The target was Protein L from Finegoldia magna.

Target sequence: MNIKFAGKEKTPEEPKEEVTIKVNLIFADGKIQTAEFKGTFEEATAEAYRYADLLAKVNGEWTADLEDGGNCMNIKFAGK

Starting antibody Fv, numbered sequentially along each chain: VH: QVQLVQSGAEVKKPGSSVKVSCKASGYTFTNYLISWVRQAPGQGLEYLGYIVAGLDITNYNEKFKGRVTITADKSTSTAYMELSSLRSEDTAVYYCARGGSLYILSSGPAVWGQGTMVTVSS VL: DVVMTQSPLSLPVTLGQPASISCRSSQSLPRYSPFNFLNWFQQRPGQSPRRLIYKNSKRDSGVPDRFSGSGSGTDFTLKISRVEAEDVGVYYCMQGTRDLDTFGQGTKLEIK

In silico complex, binder last:
Amino acid sequence: MNIKFAGKEKTPEEPKEEVTIKVNLIFADGKIQTAEFKGTFEEATAEAYRYADLLAKVNGEWTADLEDGGNCMNIKFAGK
Amino acid sequence: QVQLVQSGAEVKKPGSSVKVSCKASGYTFTNYLISWVRQAPGQGLEYLGYIVAGLDITNYNEKFKGRVTITADKSTSTAYMELSSLRSEDTAVYYCARGGSLYILSSGPAVWGQGTMVTVSS
Amino acid sequence: DVVMTQSPLSLPVTLGQPASISCRSSQSLPRYSPFNFLNWFQQRPGQSPRRLIYKNSKRDSGVPDRFSGSGSGTDFTLKISRVEAEDVGVYYCMQGTRDLDTFGQGTKLEIK
Repeated sequence: MNIKFAGKEKTPEEPKEEVTIKVNLIFADGKIQTAEFKGTFEEATAEAYRYADLLAKVNGEWTADLEDGGNCMNIKFAGK
Repeated sequence: QVQLVQSGAEVKKPGSSVKVSCKASGYTFTNYLISWVRQAPGQGLEYLGYIVAGLDITNYNEKFKGRVTITADKSTSTAYMELSSLRSEDTAVYYCARGGSLYILSSGPAVWGQGTMVTVSS
Repeated sequence: DVVMTQSPLSLPVTLGQPASISCRSSQSLPRYSPFNFLNWFQQRPGQSPRRLIYKNSKRDSGVPDRFSGSGSGTDFTLKISRVEAEDVGVYYCMQGTRDLDTFGQGTKLEIK
């Protein structure tokens, strides 16, 4: 359950570090665009995937690969 | 300072169309979703669809397919919702609302317009 | 379509007492991680809806801390620790999937 990790009574745990994930959006015609997503690693990757799903409506299905220890993501669109 | 201002109330006959406007201010219009939601008298909220003006991407509730069209004019920062082939059950208050940004799509609609009453009667 | 089912639909509460509203989705919703796209809205009589909670448990700006959200999978809860007169209104949950958001049918909170 993701119930406010900083909820009332928590056992000691280190707060998750906020990161910036740099995303290369690679389109079927060879164009590449970049974007950045911020938050915890889990939050930033989820937002990037949601953005990819939005773009898929006109650019086709996508796949993603993480690089640089998770700091960089390549999202490639198949095209329609 | 973020604000959505909608066009005024409308009375329409069955079979006609209505187009409601939603003028946005106080933020970068092209970076956010604009959602359309309606509420029939005494009823709950019903999601119609959204548009992302910066990407010209729309998505519609299947219940209304073929009857709803959502558009945006980037030069005026205004979104529009058009509902055609009106019926009496389309009588409702229609709201626009700003959803999440393109980079935080998980946030639901935070800023709501004042609502536009559309009455469909003969 | 994802169907959101709220209970109860009518919730009379004595001032100062806690209130709890349940929302259940027809499908499990964590598509992309443990982070659910559940929102809670309050609609006071005669007003536009107001977002209270987003991302399941994050309070919007200006929302009192007596409001809290929790839950996962298909079962979600909005709690009001101590109901005040200004809390009268209808409460809606809203879930996002990849495609389109859907609302619960609403819970009318009233003071008895």

All structures and binding outcomes described here were computed, and none was measured.

The first round paired heavy Leu105Pro with light Pro34Phe, and predicted affinity fell. Heavy Leu105, in CDR-H3, had rested against Arg50, Tyr51 and Leu54 on the target's helix while its backbone hydrogen-bonded to target Glu47. Light Pro34, in CDR-L1, had made no lasting contact. The variant could not be placed reliably on the target.

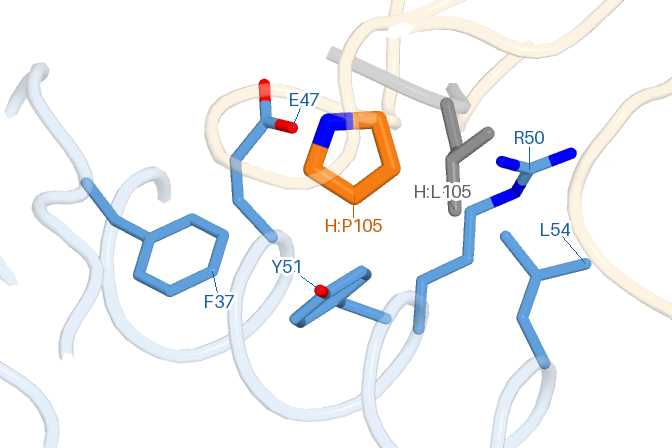
Heavy Leu105Pro, with the old side chain gray, the new one orange, and target Phe37, Glu47, Arg50, Tyr51 and Leu54 blue. Each close-up shows one of several predicted models, with close polar atoms joined by dashes; the discussion ignores those that don't recur across predictions.

With heavy Leu105Pro alone, computed binding also went down, again without a dependable pose. Proline lacks both leucine's reach and a backbone NH, so it probably compromised packing and hydrogen bonding together. The starting design stayed in place.

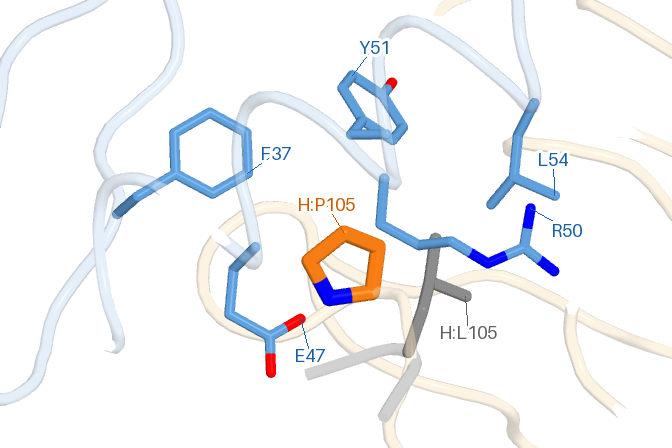
Heavy Leu105Pro among target Phe37, Glu47, Arg50, Tyr51 and Leu54.

Heavy Ile104Arg and light Lys58Arg came next, and predicted affinity rose. Heavy 104 only grazed target Glu47 before and after, but in CDR-L2, light Arg58 turned a marginal contact with target Glu43 into a salt bridge. The binder also shifted, bringing heavy Tyr103 against target Ala35. The bridge was a plausible contributor, though neither swap was isolated, and both entered the best design so far.

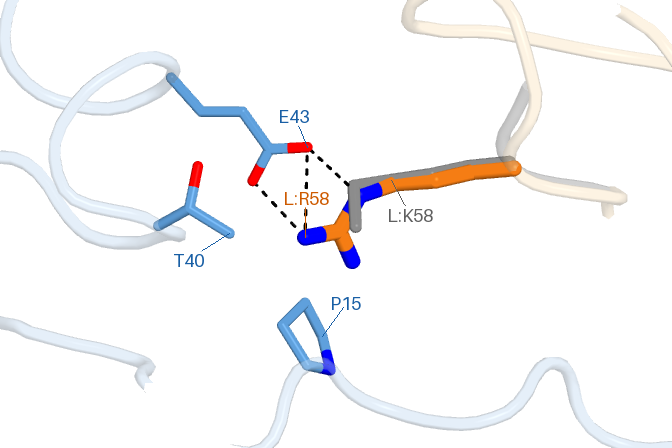
Light Lys58Arg near target Pro15, Thr40 and Glu43, with the old binder overlaid on the new pose.

Heavy Tyr103Thr was computed to be favorable and was kept. This CDR-H3 tyrosine had touched target Ala35, Phe37 and Tyr51, whereas threonine retained only Phe37, on the target's strand. Losing contacts did not explain the gain; perhaps the smaller residue fitted more easily where strand meets helix.

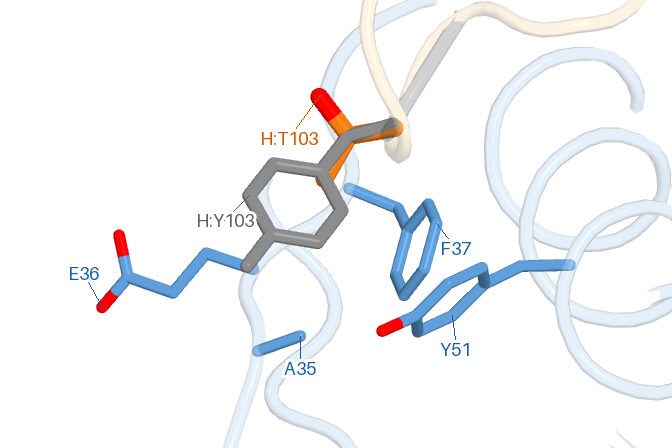
Heavy Tyr103Thr beside target Ala35, Glu36, Phe37 and Tyr51.

Heavy Arg104Lys left predicted affinity about the same. Either positive side chain merely brushed target Glu47, and a new contact between light Lys55 and target Glu43 brought no evident benefit. Arginine stayed.

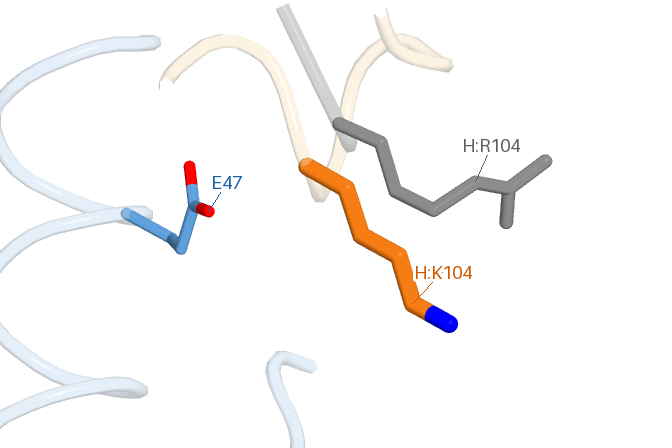
Heavy Arg104Lys near target Glu47.

When heavy Leu105Asp was combined with light Arg31Gln, predicted affinity decreased. Aspartate gave up leucine's packing and put a negative charge near target Glu47, a likely source of repulsion. In CDR-L1, glutamine lost the arginine's faint contact with target Asp53, and the pose moved. The two effects could not be separated.

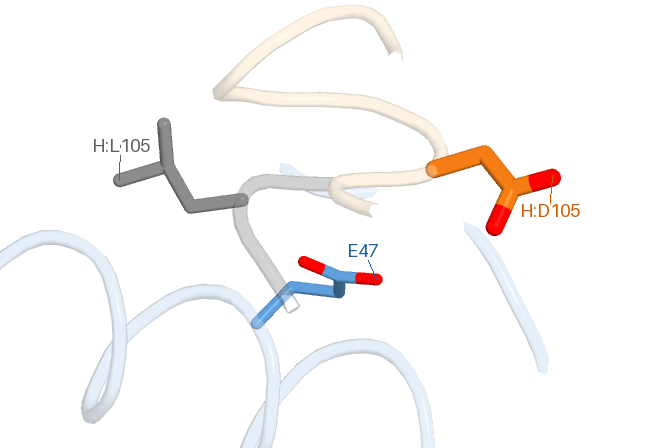
Heavy Leu105Asp and target Glu47, with the old binder overlaid on the new pose.

The round with heavy Val52Ala and heavy Ser106Arg sent computed binding sharply down. In CDR-H2, alanine no longer reached target Leu54. In CDR-H3, arginine lost serine's backbone and side-chain hydrogen bonds to target Glu47 and hardly met that residue, despite its opposite charge. The binder shifted as well, and either swap could have been responsible.

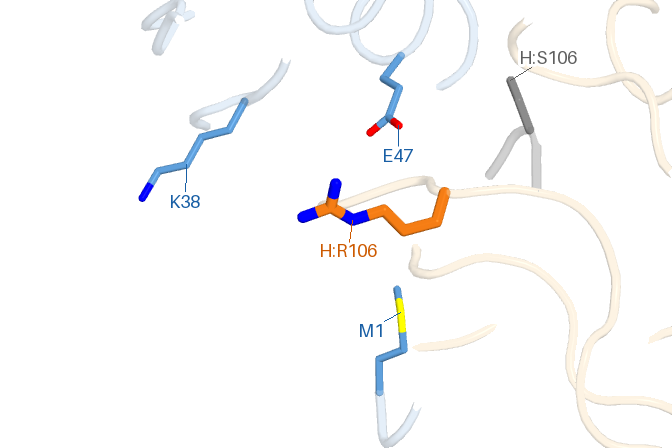
Heavy Ser106Arg with target Met1, Lys38 and Glu47, the old binder overlaid on the new pose.

For heavy Leu33Ile plus heavy Leu105Phe, predicted affinity was much lower. Heavy Leu33, in CDR-H1, had only skimmed target Arg50, while heavy Leu105 had been well seated on the helix. No trustworthy pose emerged. A rigid ring may have been too bulky for leucine's place, though the pairing left that uncertain.

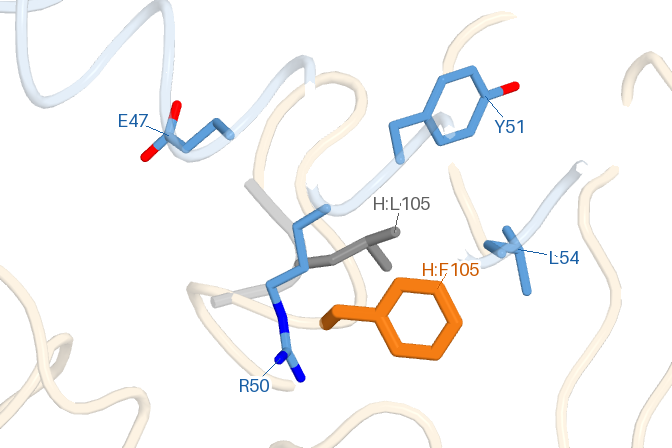
Heavy Leu105Phe among target Glu47, Arg50, Tyr51 and Leu54.

Heavy Leu105Gly, on its own, made predicted affinity fall steeply. Without the side chain that had lain against target Arg50, Tyr51 and Leu54, the binder found no convincing position. The lost nonpolar surface, and possibly a floppier loop, suggested that this leucine served as an anchor.

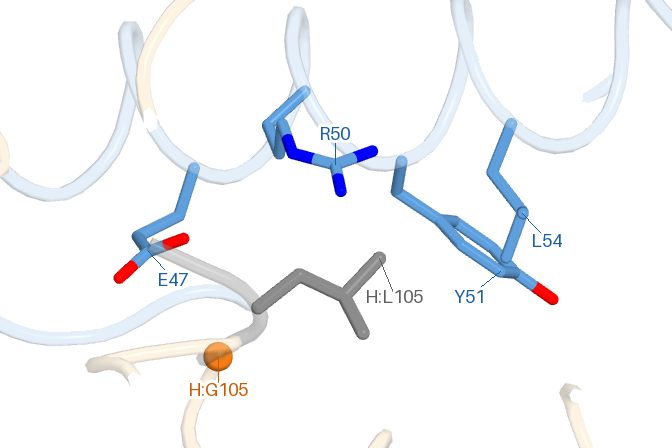
Heavy Leu105Gly overlaid on the earlier pose, with target Glu47, Arg50, Tyr51 and Leu54.

Heavy Ile57Trp was computed to be strongly unfavorable. The CDR-H2 isoleucine had nestled against target Leu54, Lys57 and Val58 near the end of the helix. The large indole presumably could not fit there, although the pose was too uncertain to show this.

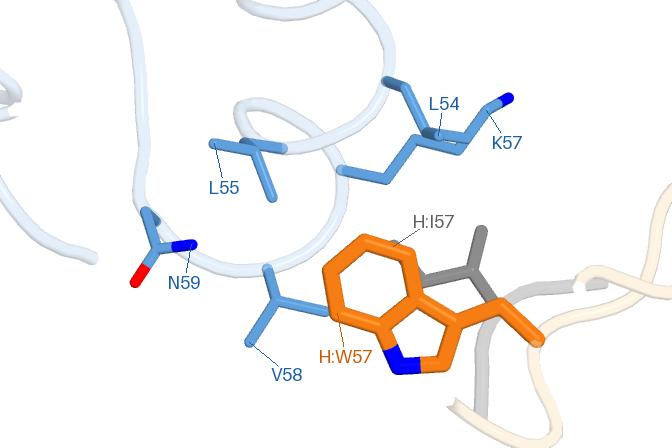
Heavy Ile57Trp beside target Leu54, Leu55, Lys57 and Val58.

After heavy Pro109Tyr, predicted affinity decreased greatly. Neither residue made steady contact with the target, yet the binder moved, and among other changes heavy Ile57 left target Leu54 and light Phe37 left target Glu43. Proline may have been holding CDR-H3 in a useful shape.

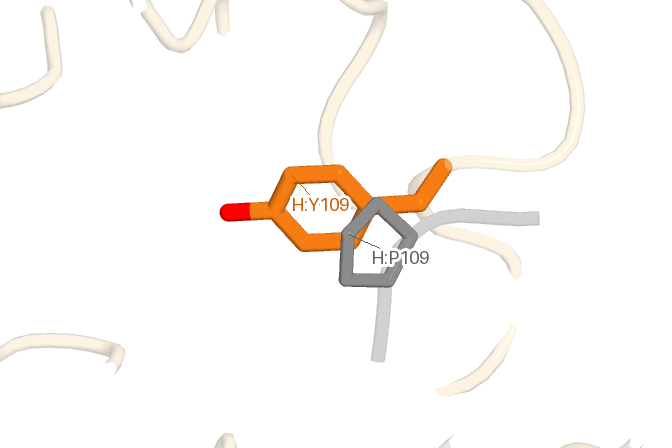
Heavy Pro109Tyr, with no target residue close enough to draw.

With heavy Asn59Phe and light Gly96Ser, computed binding went up, and both joined the best design so far. In CDR-H2, phenylalanine touched target Lys57 less than asparagine had, and in CDR-L3, serine lost glycine's slight contact with target Arg50. However, light Asp99 gained a salt bridge to that arginine, so the pair's benefit may have been indirect.

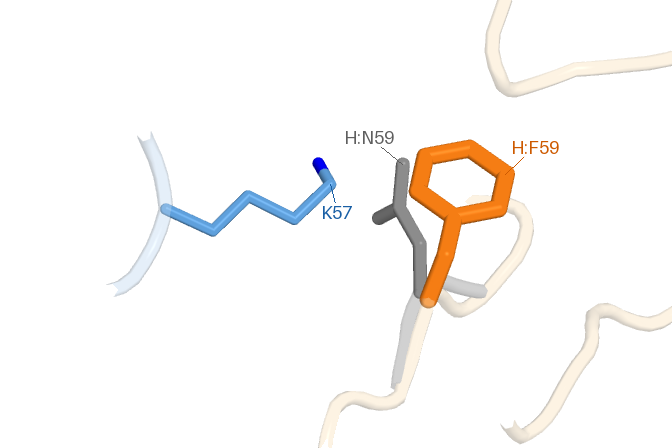
Heavy Asn59Phe and target Lys57, with the old binder overlaid on the new pose.

Light Arg31His made little difference to predicted affinity and was not kept. A glancing contact with target Asp53 disappeared. Elsewhere, light Lys55 gained a salt bridge to target Glu43 while light Arg58 lost one to target Glu18, perhaps an even trade.

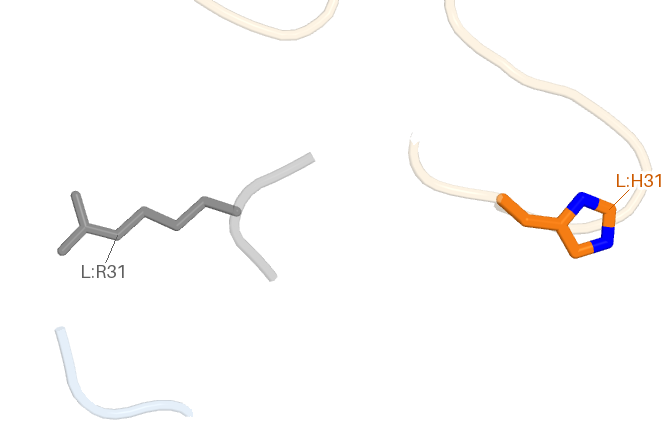
Light Arg31His, with the old binder overlaid on the new pose and no target residue near enough to draw.

Heavy Arg104Tyr left computed binding essentially unchanged, so arginine remained. Tyrosine only brushed target Lys38 and Glu47, much as arginine had brushed Glu47. So little contact probably explained why this position tolerated both basic and aromatic side chains.

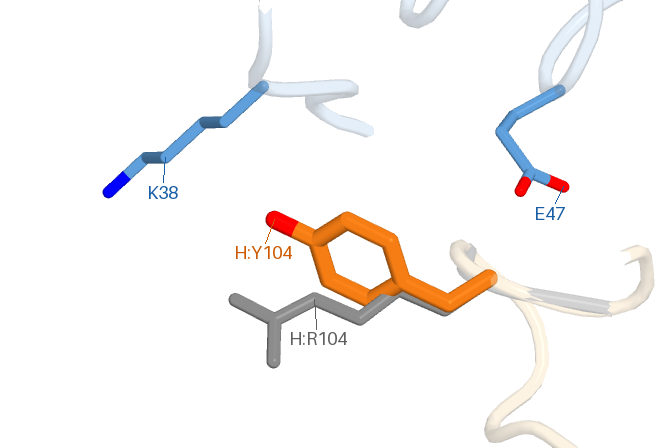
Heavy Arg104Tyr near target Lys38 and Glu47.

The heavy Val52Trp swap was computed to be about neutral. Tryptophan kept valine's contact with target Leu54 and spread onto Tyr51 and Leu55 of the same helix. There was evidently room for a ring, but the wider contact brought no advantage, and valine stayed.

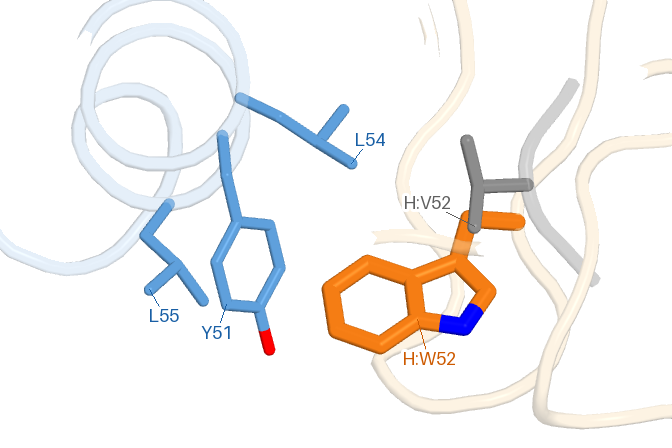
Heavy Val52Trp beside target Tyr51, Leu54 and Leu55.

Heavy Ser106Leu increased predicted affinity and was carried forward. Leucine gave up serine's side-chain hydrogen bond to target Glu47, kept the backbone one, and settled against target Ala46, Glu47 and Arg50. Charged residues have nonpolar stems, and covering those along with the alanine probably outweighed the lost bond.

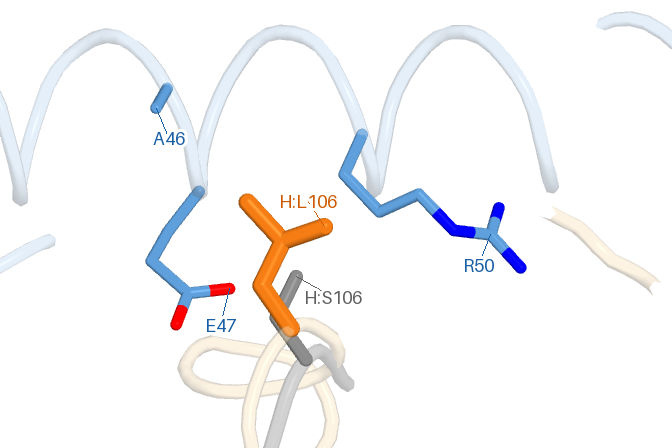
Heavy Ser106Leu among target Ala46, Glu47 and Arg50.

Heavy Leu105Gly returned alongside light Arg58Asn, and predicted affinity was far lower than for the best design so far. The swaps removed both the leucine on the helix and the arginine paired with target Glu43, leaving no reliable pose. Since glycine alone had been very costly, the asparagine's share was unclear.

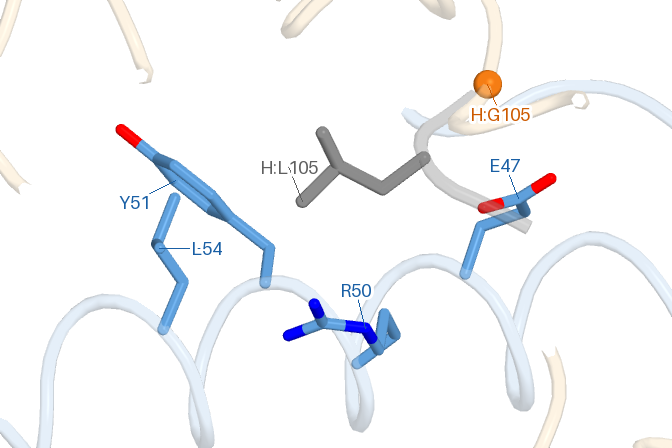
Heavy Leu105Gly overlaid on the earlier pose, beside target Glu47, Arg50, Tyr51 and Leu54.

Heavy Ile57Tyr with light Ser33His was computed to be unfavorable. In a shifted pose, tyrosine kept target Leu54 but traded target Val58 for Lys57. In CDR-L1, serine had scarcely reached target Glu42 and Ala46, whereas histidine hydrogen-bonded to target Thr45 and lay against it, Ala46 and Tyr49. These added contacts did not explain the decline, though a poor aromatic fit at heavy 57 would agree with the tryptophan result.

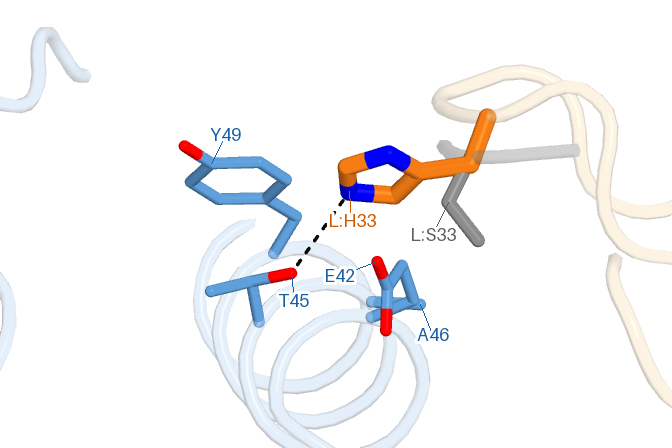
Light Ser33His near target Glu42, Thr45, Ala46 and Tyr49.

The best design overall carried heavy Tyr103Thr, Ile104Arg, Ser106Leu and Asn59Phe, with light Lys58Arg and Gly96Ser. Its predicted affinity was far higher than the start's, and its interface was modelled with confidence.

Its sequence: VH: QVQLVQSGAEVKKPGSSVKVSCKASGYTFTNYLISWVRQAPGQGLEYLGYIVAGLDITFYNEKFKGRVTITADKSTSTAYMELSSLRSEDTAVYYCARGGSLTRLLSGPAVWGQGTMVTVSS VL: DVVMTQSPLSLPVTLGQPASISCRSSQSLPRYSPFNFLNWFQQRPGQSPRRLIYKNSRRDSGVPDRFSGSGSGTDFTLKISRVEAEDVGVYYCMQSTRDLDTFGQGTKLEIK

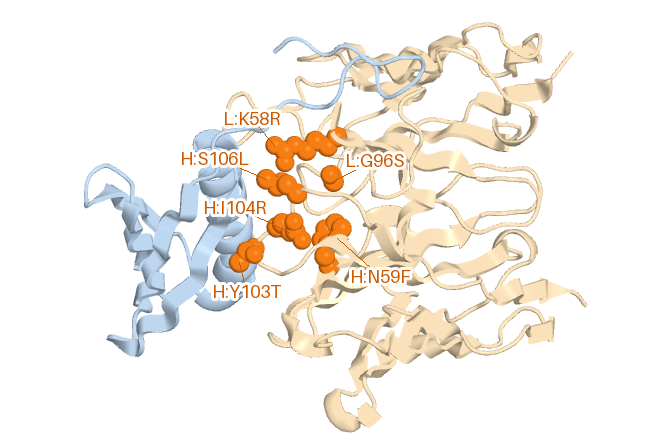
The whole final complex, with the target pale blue, the binder pale orange and side chains that differ from the start as orange spheres.

Taken together, the predictions favored medium-sized aliphatic side chains along the target's helix. Heavy Leu105 and Leu106 covered target Ala46, Arg50, Tyr51 and Leu54 while their backbones bonded to target Glu47. Heavy Ile57 met target Leu54 and Val58, with heavy Tyr50, Val52, Leu55 and Leu102 completing the nonpolar patch. Beside target Phe37, a compact threonine was preferred to tyrosine at heavy 103.

Around that patch, the favored design supplied complementary charges: light Arg58 for target Glu43, light Asp99 for target Arg50 and Lys57, and the more replaceable light Arg31 for target Asp53. Light Tyr32 added a ring against the helix and a hydrogen bond to that same aspartate.

The predictions tolerated variety at heavy 104 and extra bulk at heavy 52. They argued against replacing heavy Leu105, putting a large aromatic at heavy 57, exchanging heavy Pro109 for tyrosine, or combining alanine at heavy 52 with arginine at heavy 106.